Designing a minibinder against a 4-oxalocrotonate tautomerase-like protein

The target is a 4-oxalocrotonate tautomerase-like domain-containing protein from Actinomycetes.

Target sequence: MPHLSIKHFPKDFTPAQERELADALTTLIAERFGTSSGAVSISLEAVDPKEWQTSVYTPEIEGRSSTLLKYPDYEQK

Starting binder: DNNALYREPAKGMDPVFIRLEVDDIDGKGKRQSAAYGFQVPANDVDAAIDKIIAGVELLIDVILARRAQQ

Co-folded model of the target and the binder:
Amino acid sequence: MPHLSIKHFPKDFTPAQERELADALTTLIAERFGTSSGAVSISLEAVDPKEWQTSVYTPEIEGRSSTLLKYPDYEQK
Amino acid sequence: DNNALYREPAKGMDPVFIRLEVDDIDGKGKRQSAAYGFQVPANDVDAAIDKIIAGVELLIDVILARRAQQ
């Protein structure tokens, strides 16, 4: 039973954008894992930037994430 | 500062940090998860949506590839 957790700095998603994102992600996840859409759960949580280091970044470094200990860097040019 | 990949972007942009985590319990009861983090400009909702979708596809690929190696 797949779960997607999205944590982000506060951002102006409209309700329509949130709904479209959730629908697209549910379909994608259900198809790729070979399960029903009803088995997919998605959480979207806005996190205060002042709390990001202690609420998101530091807990990851202490080892709950099985795959990534640091964010990938990206280049925008 | 060699970790400066997170330094301020160009003037007039504030980055928004986003973290994705996908987890799933397979048919054998094993839980597997993968996580990915990135930043986008605060005023670019389309970039945020595109990177979320691409990031989720990446995380699913990681989980499925790991399962194929079991």

All structures and outcomes here are computed predictions, and none has been confirmed by experiment.

1. Q: In the starting binder, F17 on the first strand lies against target F9 and W52, while Y36 and, faintly, G37 on the second strand touch target P72. What does F17L/Y36D/G37S do? A: Predicted binding is essentially unchanged, so the start remains the running best. Leucine keeps both aromatic partners and the backbone hydrogen bond to target F9. D36 and S37 lose P72, which suggests that contact contributes little here.

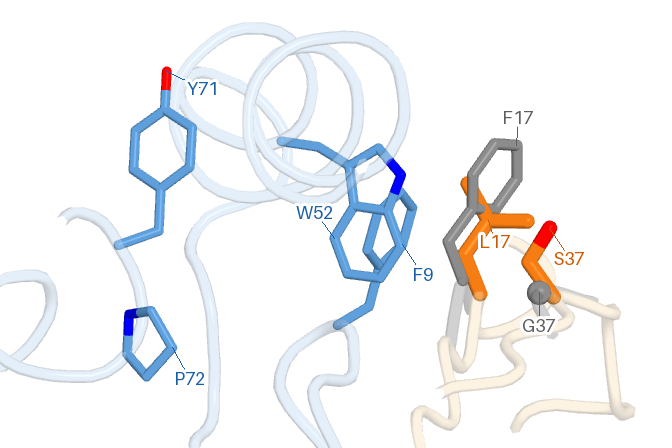
F17L and G37S near target F9, W52 and P72, with old side chains in gray, new ones in orange and target residues in blue. Each close-up shows one of several predicted models, with close polar atoms joined by dashes; the description keeps to bonds found in a majority of the models.

2. Q: Binder loop residue Y6 and strand residue G37 only graze target P72, and D50 on the binder's helix has no lasting partner. Does Y6F/G37A/D50K matter? A: Predicted affinity stays about level. A37 brushes target K70 and P72, while F6 and K50 make no stable contact, so these replacements are probably too peripheral to count.

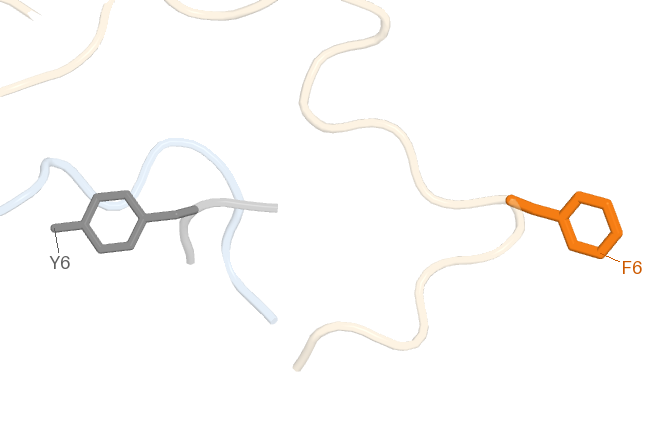
Y6F, with the old binder laid onto the new pose and no target residue close enough to draw.

3. Q: Binder R19 (first strand) and D61 (helix) form salt bridges with target E60 and R32. Binder loop residue D24 hydrogen-bonds to the backbone of target M1, and Y36 rests on target P72. How does R19H/D24H/Y36L/D61P fare? A: There is no clear change in predicted binding. Both bridges and the D24 bond disappear, but H19 keeps the backbone pairing with target K7 and adds target I61. New contacts, including a hydrogen bond from binder S33 to target R64, may offset the losses.

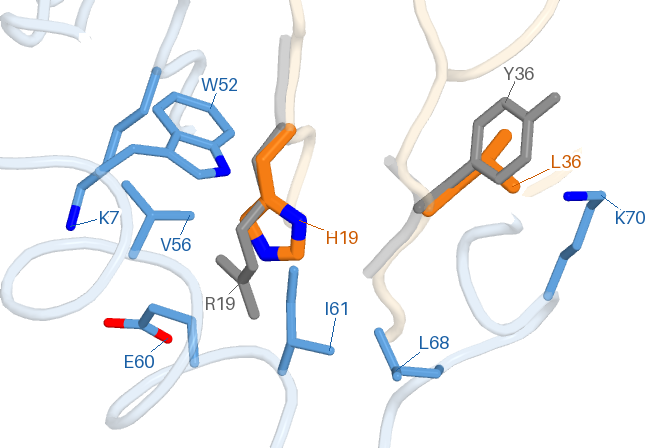
R19H and Y36L among target K7, W52, E60, I61, L68 and K70.

4. Q: Binder loop residue L5 has no regular partner, Y36 meets target P72, and helix residue L64 leans on target F33. What follows from L5N/Y36V/L64D? A: The mutant is expected to bind about as well as the running best. Neither N5 nor V36 engages the target. D64 trades hydrophobic packing for a salt bridge with target R32, possibly an even exchange.

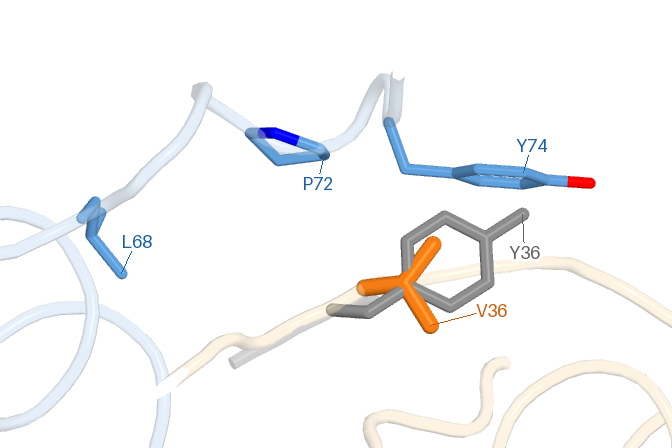
Y36V near target L68, P72 and Y74.

5. Q: Binder Q39 (second strand) has no stable contact, D44 (loop) grazes target K11, and I49 (helix) sits against target Q17. What about Q39I/D44E/I49Q? A: Predicted binding is much the same. I39 reaches target Y74, Q49 meets target L21, and binder D46 hydrogen-bonds to target Q17. Contacts lost elsewhere, with target H8 and K11, may cancel these gains.

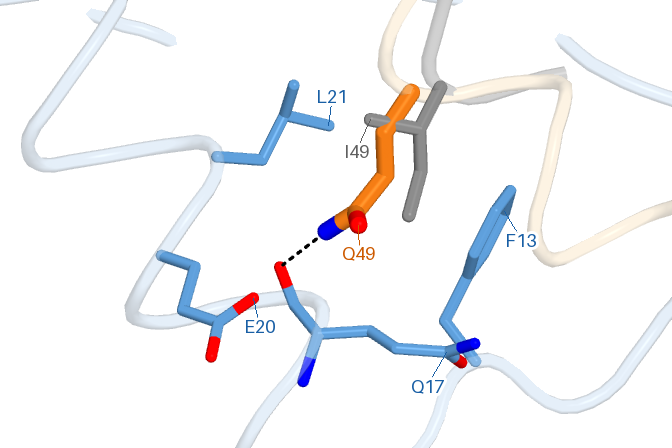
I49Q beside target F13, Q17, E20 and L21.

6. Q: Binder V16 on the first strand touches target F9 and K11, D24 bonds to target M1, and L64 contacts target F33. Does V16L/D24Q/L64D change anything? A: Predicted affinity holds steady. L16 keeps valine's partners, and D64 again pairs with target R32. Binder positions 24 and 25 lose their hydrogen bonds to target M1, so these appear dispensable or compensated.

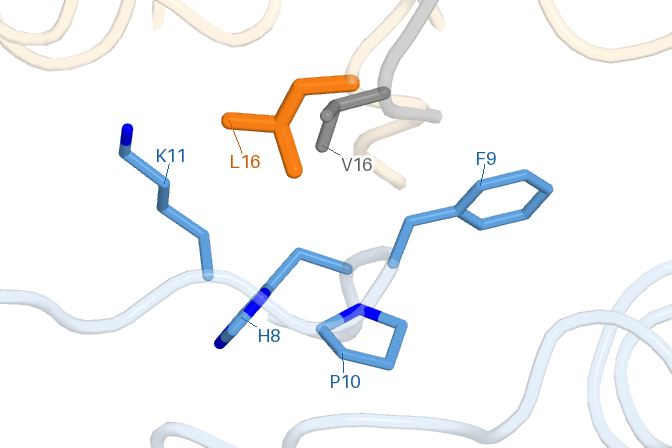
V16L beside target H8, F9, P10 and K11.

7. Q: On the binder's helix, V56 nestles among target L4, L25, L28 and I29, and I60 meets target I29, R32 and F33. Binder Y6 skims target P72. What does Y6K/V56I/I60L bring? A: Predicted binding is weaker. I56 loses target I29, L60 adds target L28, and K6 has no lasting contact. This hydrophobic patch may be sensitive to side-chain shape, though no single replacement can be blamed.

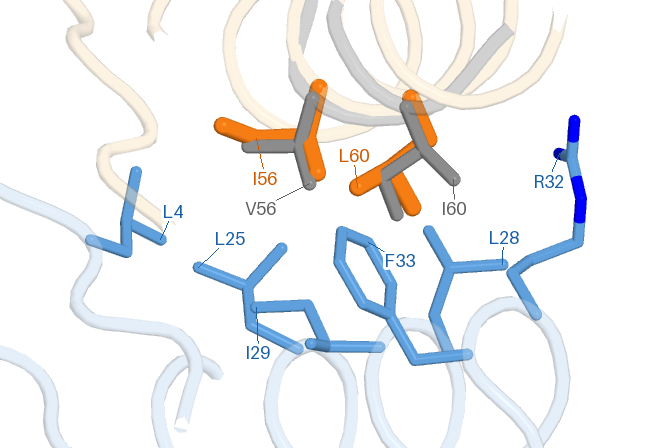
V56I and I60L against target L4, L25, L28, I29, R32 and F33.

8. Q: Binder F17 pairs its backbone with target F9. On the second strand, S33 lightly touches target T67, while Y36 and G37 lie by target P72. How does F17P/S33T/Y36D/G37S do? A: It leaves predicted binding about unchanged. Proline has no amide hydrogen and loses the backbone bond, yet it contacts target F9, W52 and Y74. S37 settles against target P72 and Y74, perhaps making up the difference.

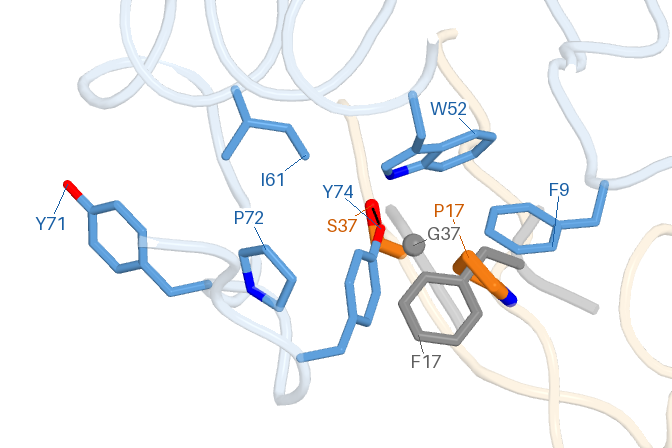
F17P and G37S near target F9, W52, P72 and Y74.

9. Q: On the binder's strands, D23 pairs with target H3, A35 brushes target T67 and L68, and Q39 lacks a partner. Helix residue I53 touches target L21. What comes of D23S/A35F/Q39E/I53L? A: Predicted affinity is similar, and the start is still the running best. S23 keeps the pairing, as suits a bond made through the backbone. L53 adds target L25, while F35 and E39 find no stable contact.

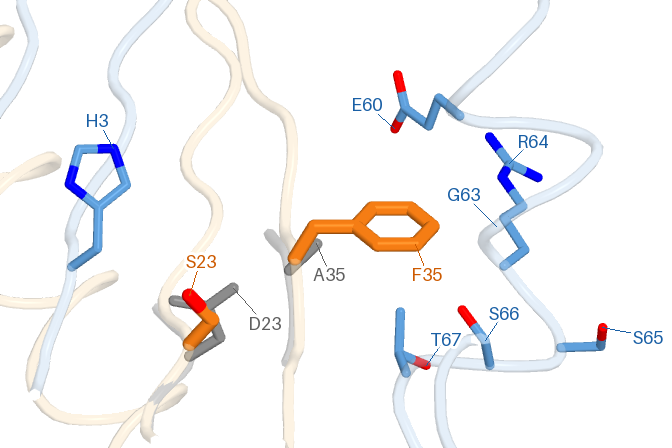
A35F and D23S with target H3, E60, R64 and T67.

10. Q: Binder F17 lies on target F9 and W52, Y36 on target P72, and helix residue A48 on target K11 and F13. What does F17L/Y36D/A48I do? A: Predicted binding is stronger, and this mutant becomes the running best. The pose shifts, sliding the first strand by two residues: L17 takes over the backbone pairing with target K7 from binder R19 and contacts target V56 and E60. D36 meets target L69 and forms a salt bridge with target K70, binder D14 forms another with target K11, and I48 touches that same lysine. The new register plausibly helps by matching acids to both lysines. Mutant 1 shared F17L/Y36D without a gain, so the combination seems to matter.

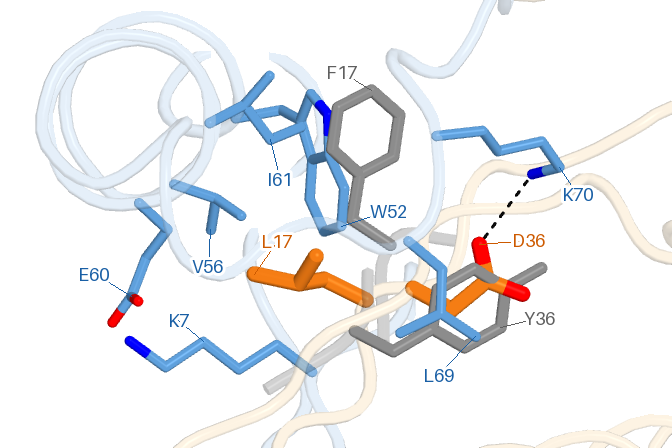
F17L and Y36D with target K7, V56, E60, L69 and K70, the old binder laid onto the new pose.

11. Q: On the binder's first strand, P15 now touches target F9, W52 and Y74, and L17 pairs with target K7. On the helix, L59 meets target L69 and D61 bridges to target R32. How does P15G/L17Y/L59M/D61S fare? A: Predicted affinity is lower. Y17 pairs with target F9 in the earlier register, and binder D14 loses its salt bridge. G15 retains little contact, M59 loses its partner, and S61 hydrogen-bonds to target R32. Removing proline while restoring an aromatic residue at 17 may favor the old alignment.

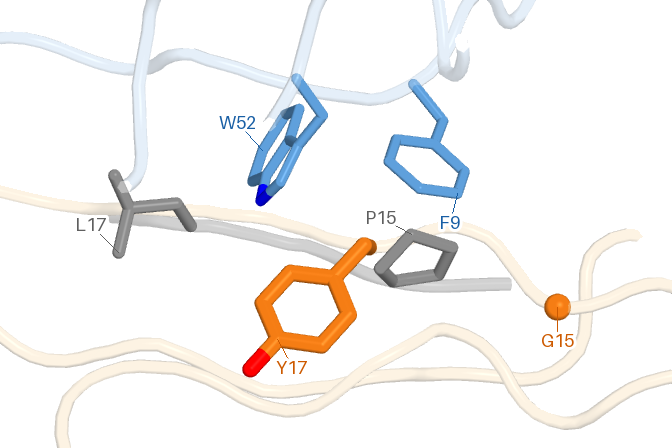
L17Y and P15G near target F9 and W52, the old binder laid onto the new pose.

12. Q: Binder R19 pairs with target S5, bridges to target E60 and hydrogen-bonds to target T67. P41 on the second strand grazes target K11, and V56 contacts target L4, L25 and I29. What about R19S/P41I/V56I? A: This mutant is expected to be a weaker binder. S19 keeps only the backbone pairing, I41 has no stable partner, and I56 again loses target I29. Serine is probably too short to replace arginine's polar network, though V56I may share the cost.

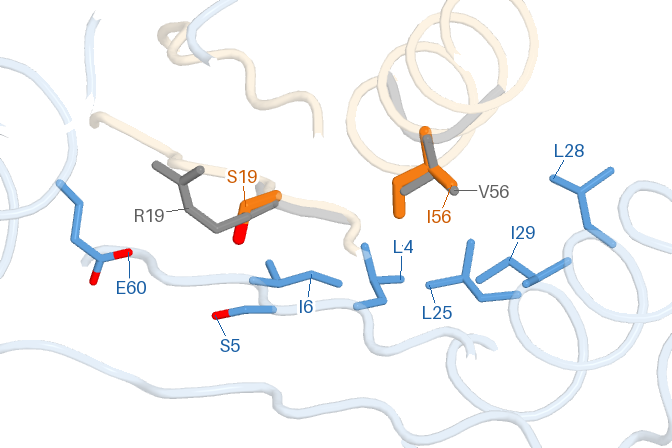
R19S and V56I with target L4, S5, L25, I29 and E60.

13. Q: Binder D36 bridges to target K70, and loop residue A42 skims target K11. Late in the helix, L64 and R67 both touch target F33. Does D36N/A42L/L64R/R67K make a difference? A: Predicted binding is about the same. N36 loses the bridge, K67 loses its contact, and binder R64 puts a positive charge near target R32. New contacts with target Y57 and F13 may compensate, but the K70 bridge does not seem essential.

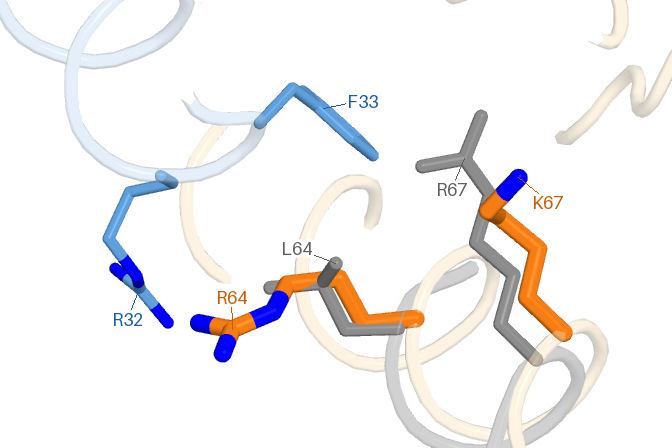
L64R and R67K beside target R32 and F33.

14. Q: On the binder's first strand, I18 rests on target I6, and E21 pairs with target H3 while bridging to target R64. Helix residues I49 and V56 cover target F13, Q17 and L21, and L4, L25 and I29, respectively. What follows from I18V/E21V/I49T/V56I? A: Predicted binding is reduced. The strand slips back, leaving V21 paired with target S5 and without the salt bridge. The smaller V18 and T49 make only glancing contacts, and I56 once more loses target I29. Both register and looser packing likely contribute.

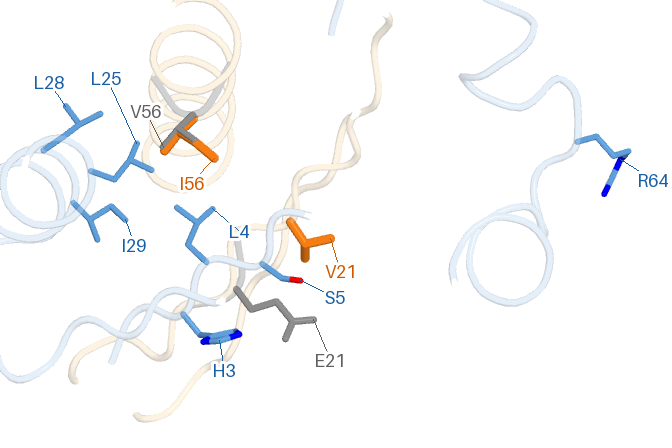
V56I and E21V with target H3, L4, S5, L25, I29 and R64.

15. Q: The backbone of binder G37 hydrogen-bonds to target K70. On the helix, L58 brushes target L69 and I63 touches target F33. How does G37D/L58D/I63M do? A: Predicted affinity is lower. M63 keeps its partner, but neither aspartate engages the target, and the first strand returns to its earlier register. Burying new charges near target residues L69 to Y74 may be too costly for the shifted pose.

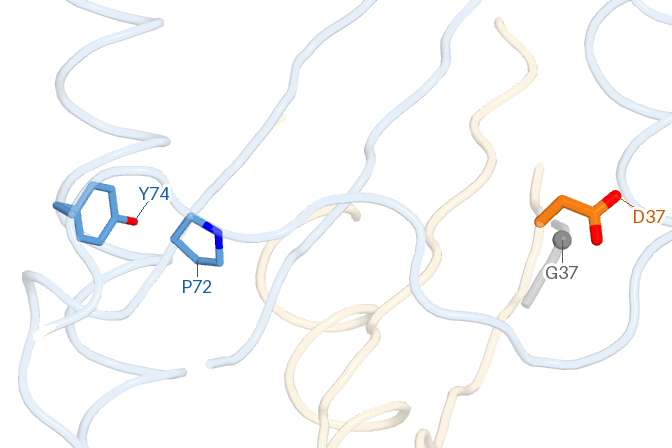
G37D near target P72 and Y74.

16. Q: Binder E21 bridges to target R64, D23 hydrogen-bonds to the backbone of target M1, and second-strand R31 grazes target M1 and H3. What does E21D/D23E/R31S bring? A: Predicted binding is effectively unchanged. D21 preserves both the salt bridge and the pairing with target H3, suggesting that either acid serves. E23 only brushes target M1, and S31 is out of regular contact.

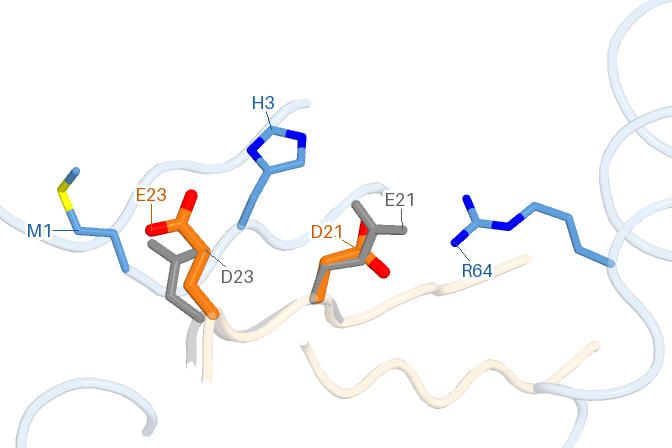
E21D and D23E beside target M1, H3 and R64.

17. Q: Binder R31 skims target M1 and H3, G37 bonds to target K70, and I49 lies against target F13, Q17 and L21. What comes of R31L/G37Y/I49R? A: The mutant is expected to bind about as strongly as the running best. Y37 hydrogen-bonds to target W52 and reaches target Y57, I61 and P72. However, R49 keeps only target L21 and binder D36 loses its salt bridge, so gains and losses may balance.

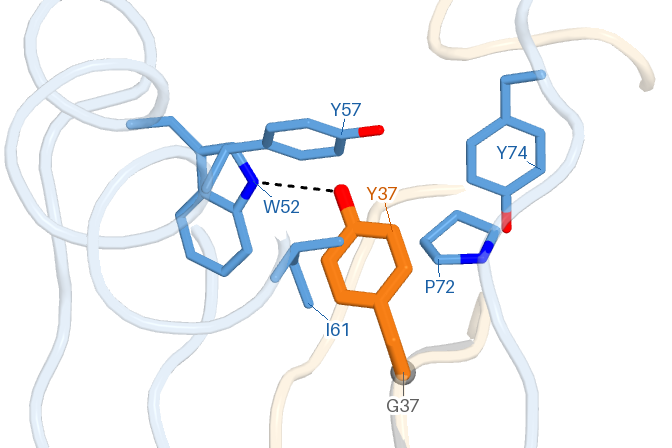
G37Y among target W52, Y57, I61, P72 and Y74.

18. Q: Binder S33 lightly touches target R64 and T67, and G37 bonds to target K70. On the helix, K51 has no lasting partner and R67 meets target F33. How does S33T/G37S/K51R/R67I fare? A: Predicted binding is improved, making this the running best. S37 keeps the backbone bond, rests on target P72 and hydrogen-bonds to target Y74. T33 settles against target T67, and binder D23 gains a backbone pairing with target M1. R51 and I67 make no stable contact, so the strand replacements are the likelier cause, though neither is tested alone.

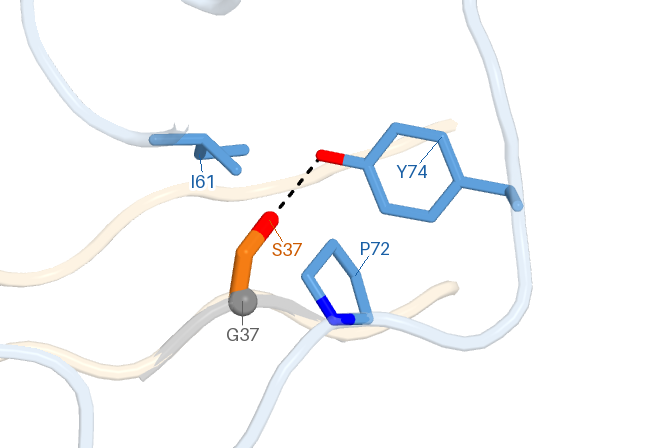
G37S beside target I61, P72 and Y74.

The best design overall is mutant 18, which carries F17L/Y36D/A48I together with S33T/G37S/K51R/R67I. Its predicted binding is far stronger than that of the start, and its interface is modelled with confidence.

Final binder: DNNALYREPAKGMDPVLIRLEVDDIDGKGKRQTAADSFQVPANDVDAIIDRIIAGVELLIDVILARIAQQ

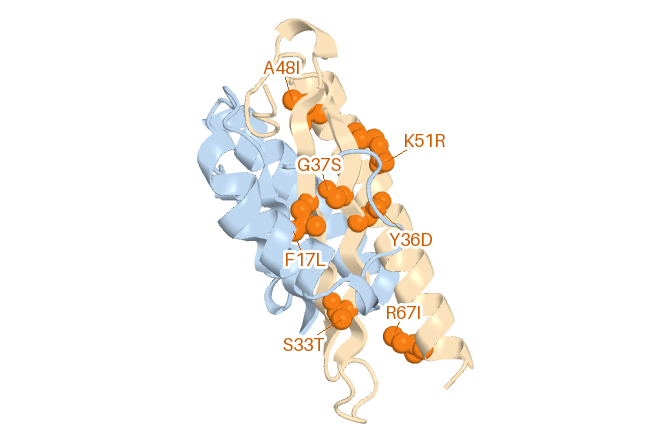
The whole final complex, with the target in pale blue, the binder in pale orange and side chains that differ from the start as orange spheres.

The predictions favor a binder that extends the target's sheet in a particular register, with binder positions 17, 19, 21 and 23 paired to target K7, S5, H3 and M1. In that alignment, binder P15 and L17 cover the hydrophobic patch around target W52. Charges are complementary along the strand: binder D14 faces target K11, R19 faces target E60, and either acid at 21 faces target R64.

On the second strand, the favored design has threonine at 33 against target T67 and a small polar serine at 37 by target P72 and Y74. Aspartate or asparagine serves at 36. The binder's helix supplies hydrophobic side chains at 49, 52, 53, 56, 60 and 63 for the target surface that includes F13, L21, L25, I29 and F33.

Valine appears preferable at binder position 56, since every mutant with isoleucine there loses target I29 and has lower predicted affinity, although always alongside other replacements. With the same caution, the predictions argue against shortening R19 to serine, placing aspartates at 37 and 58, and any combination that lets the first strand slip back to its starting register.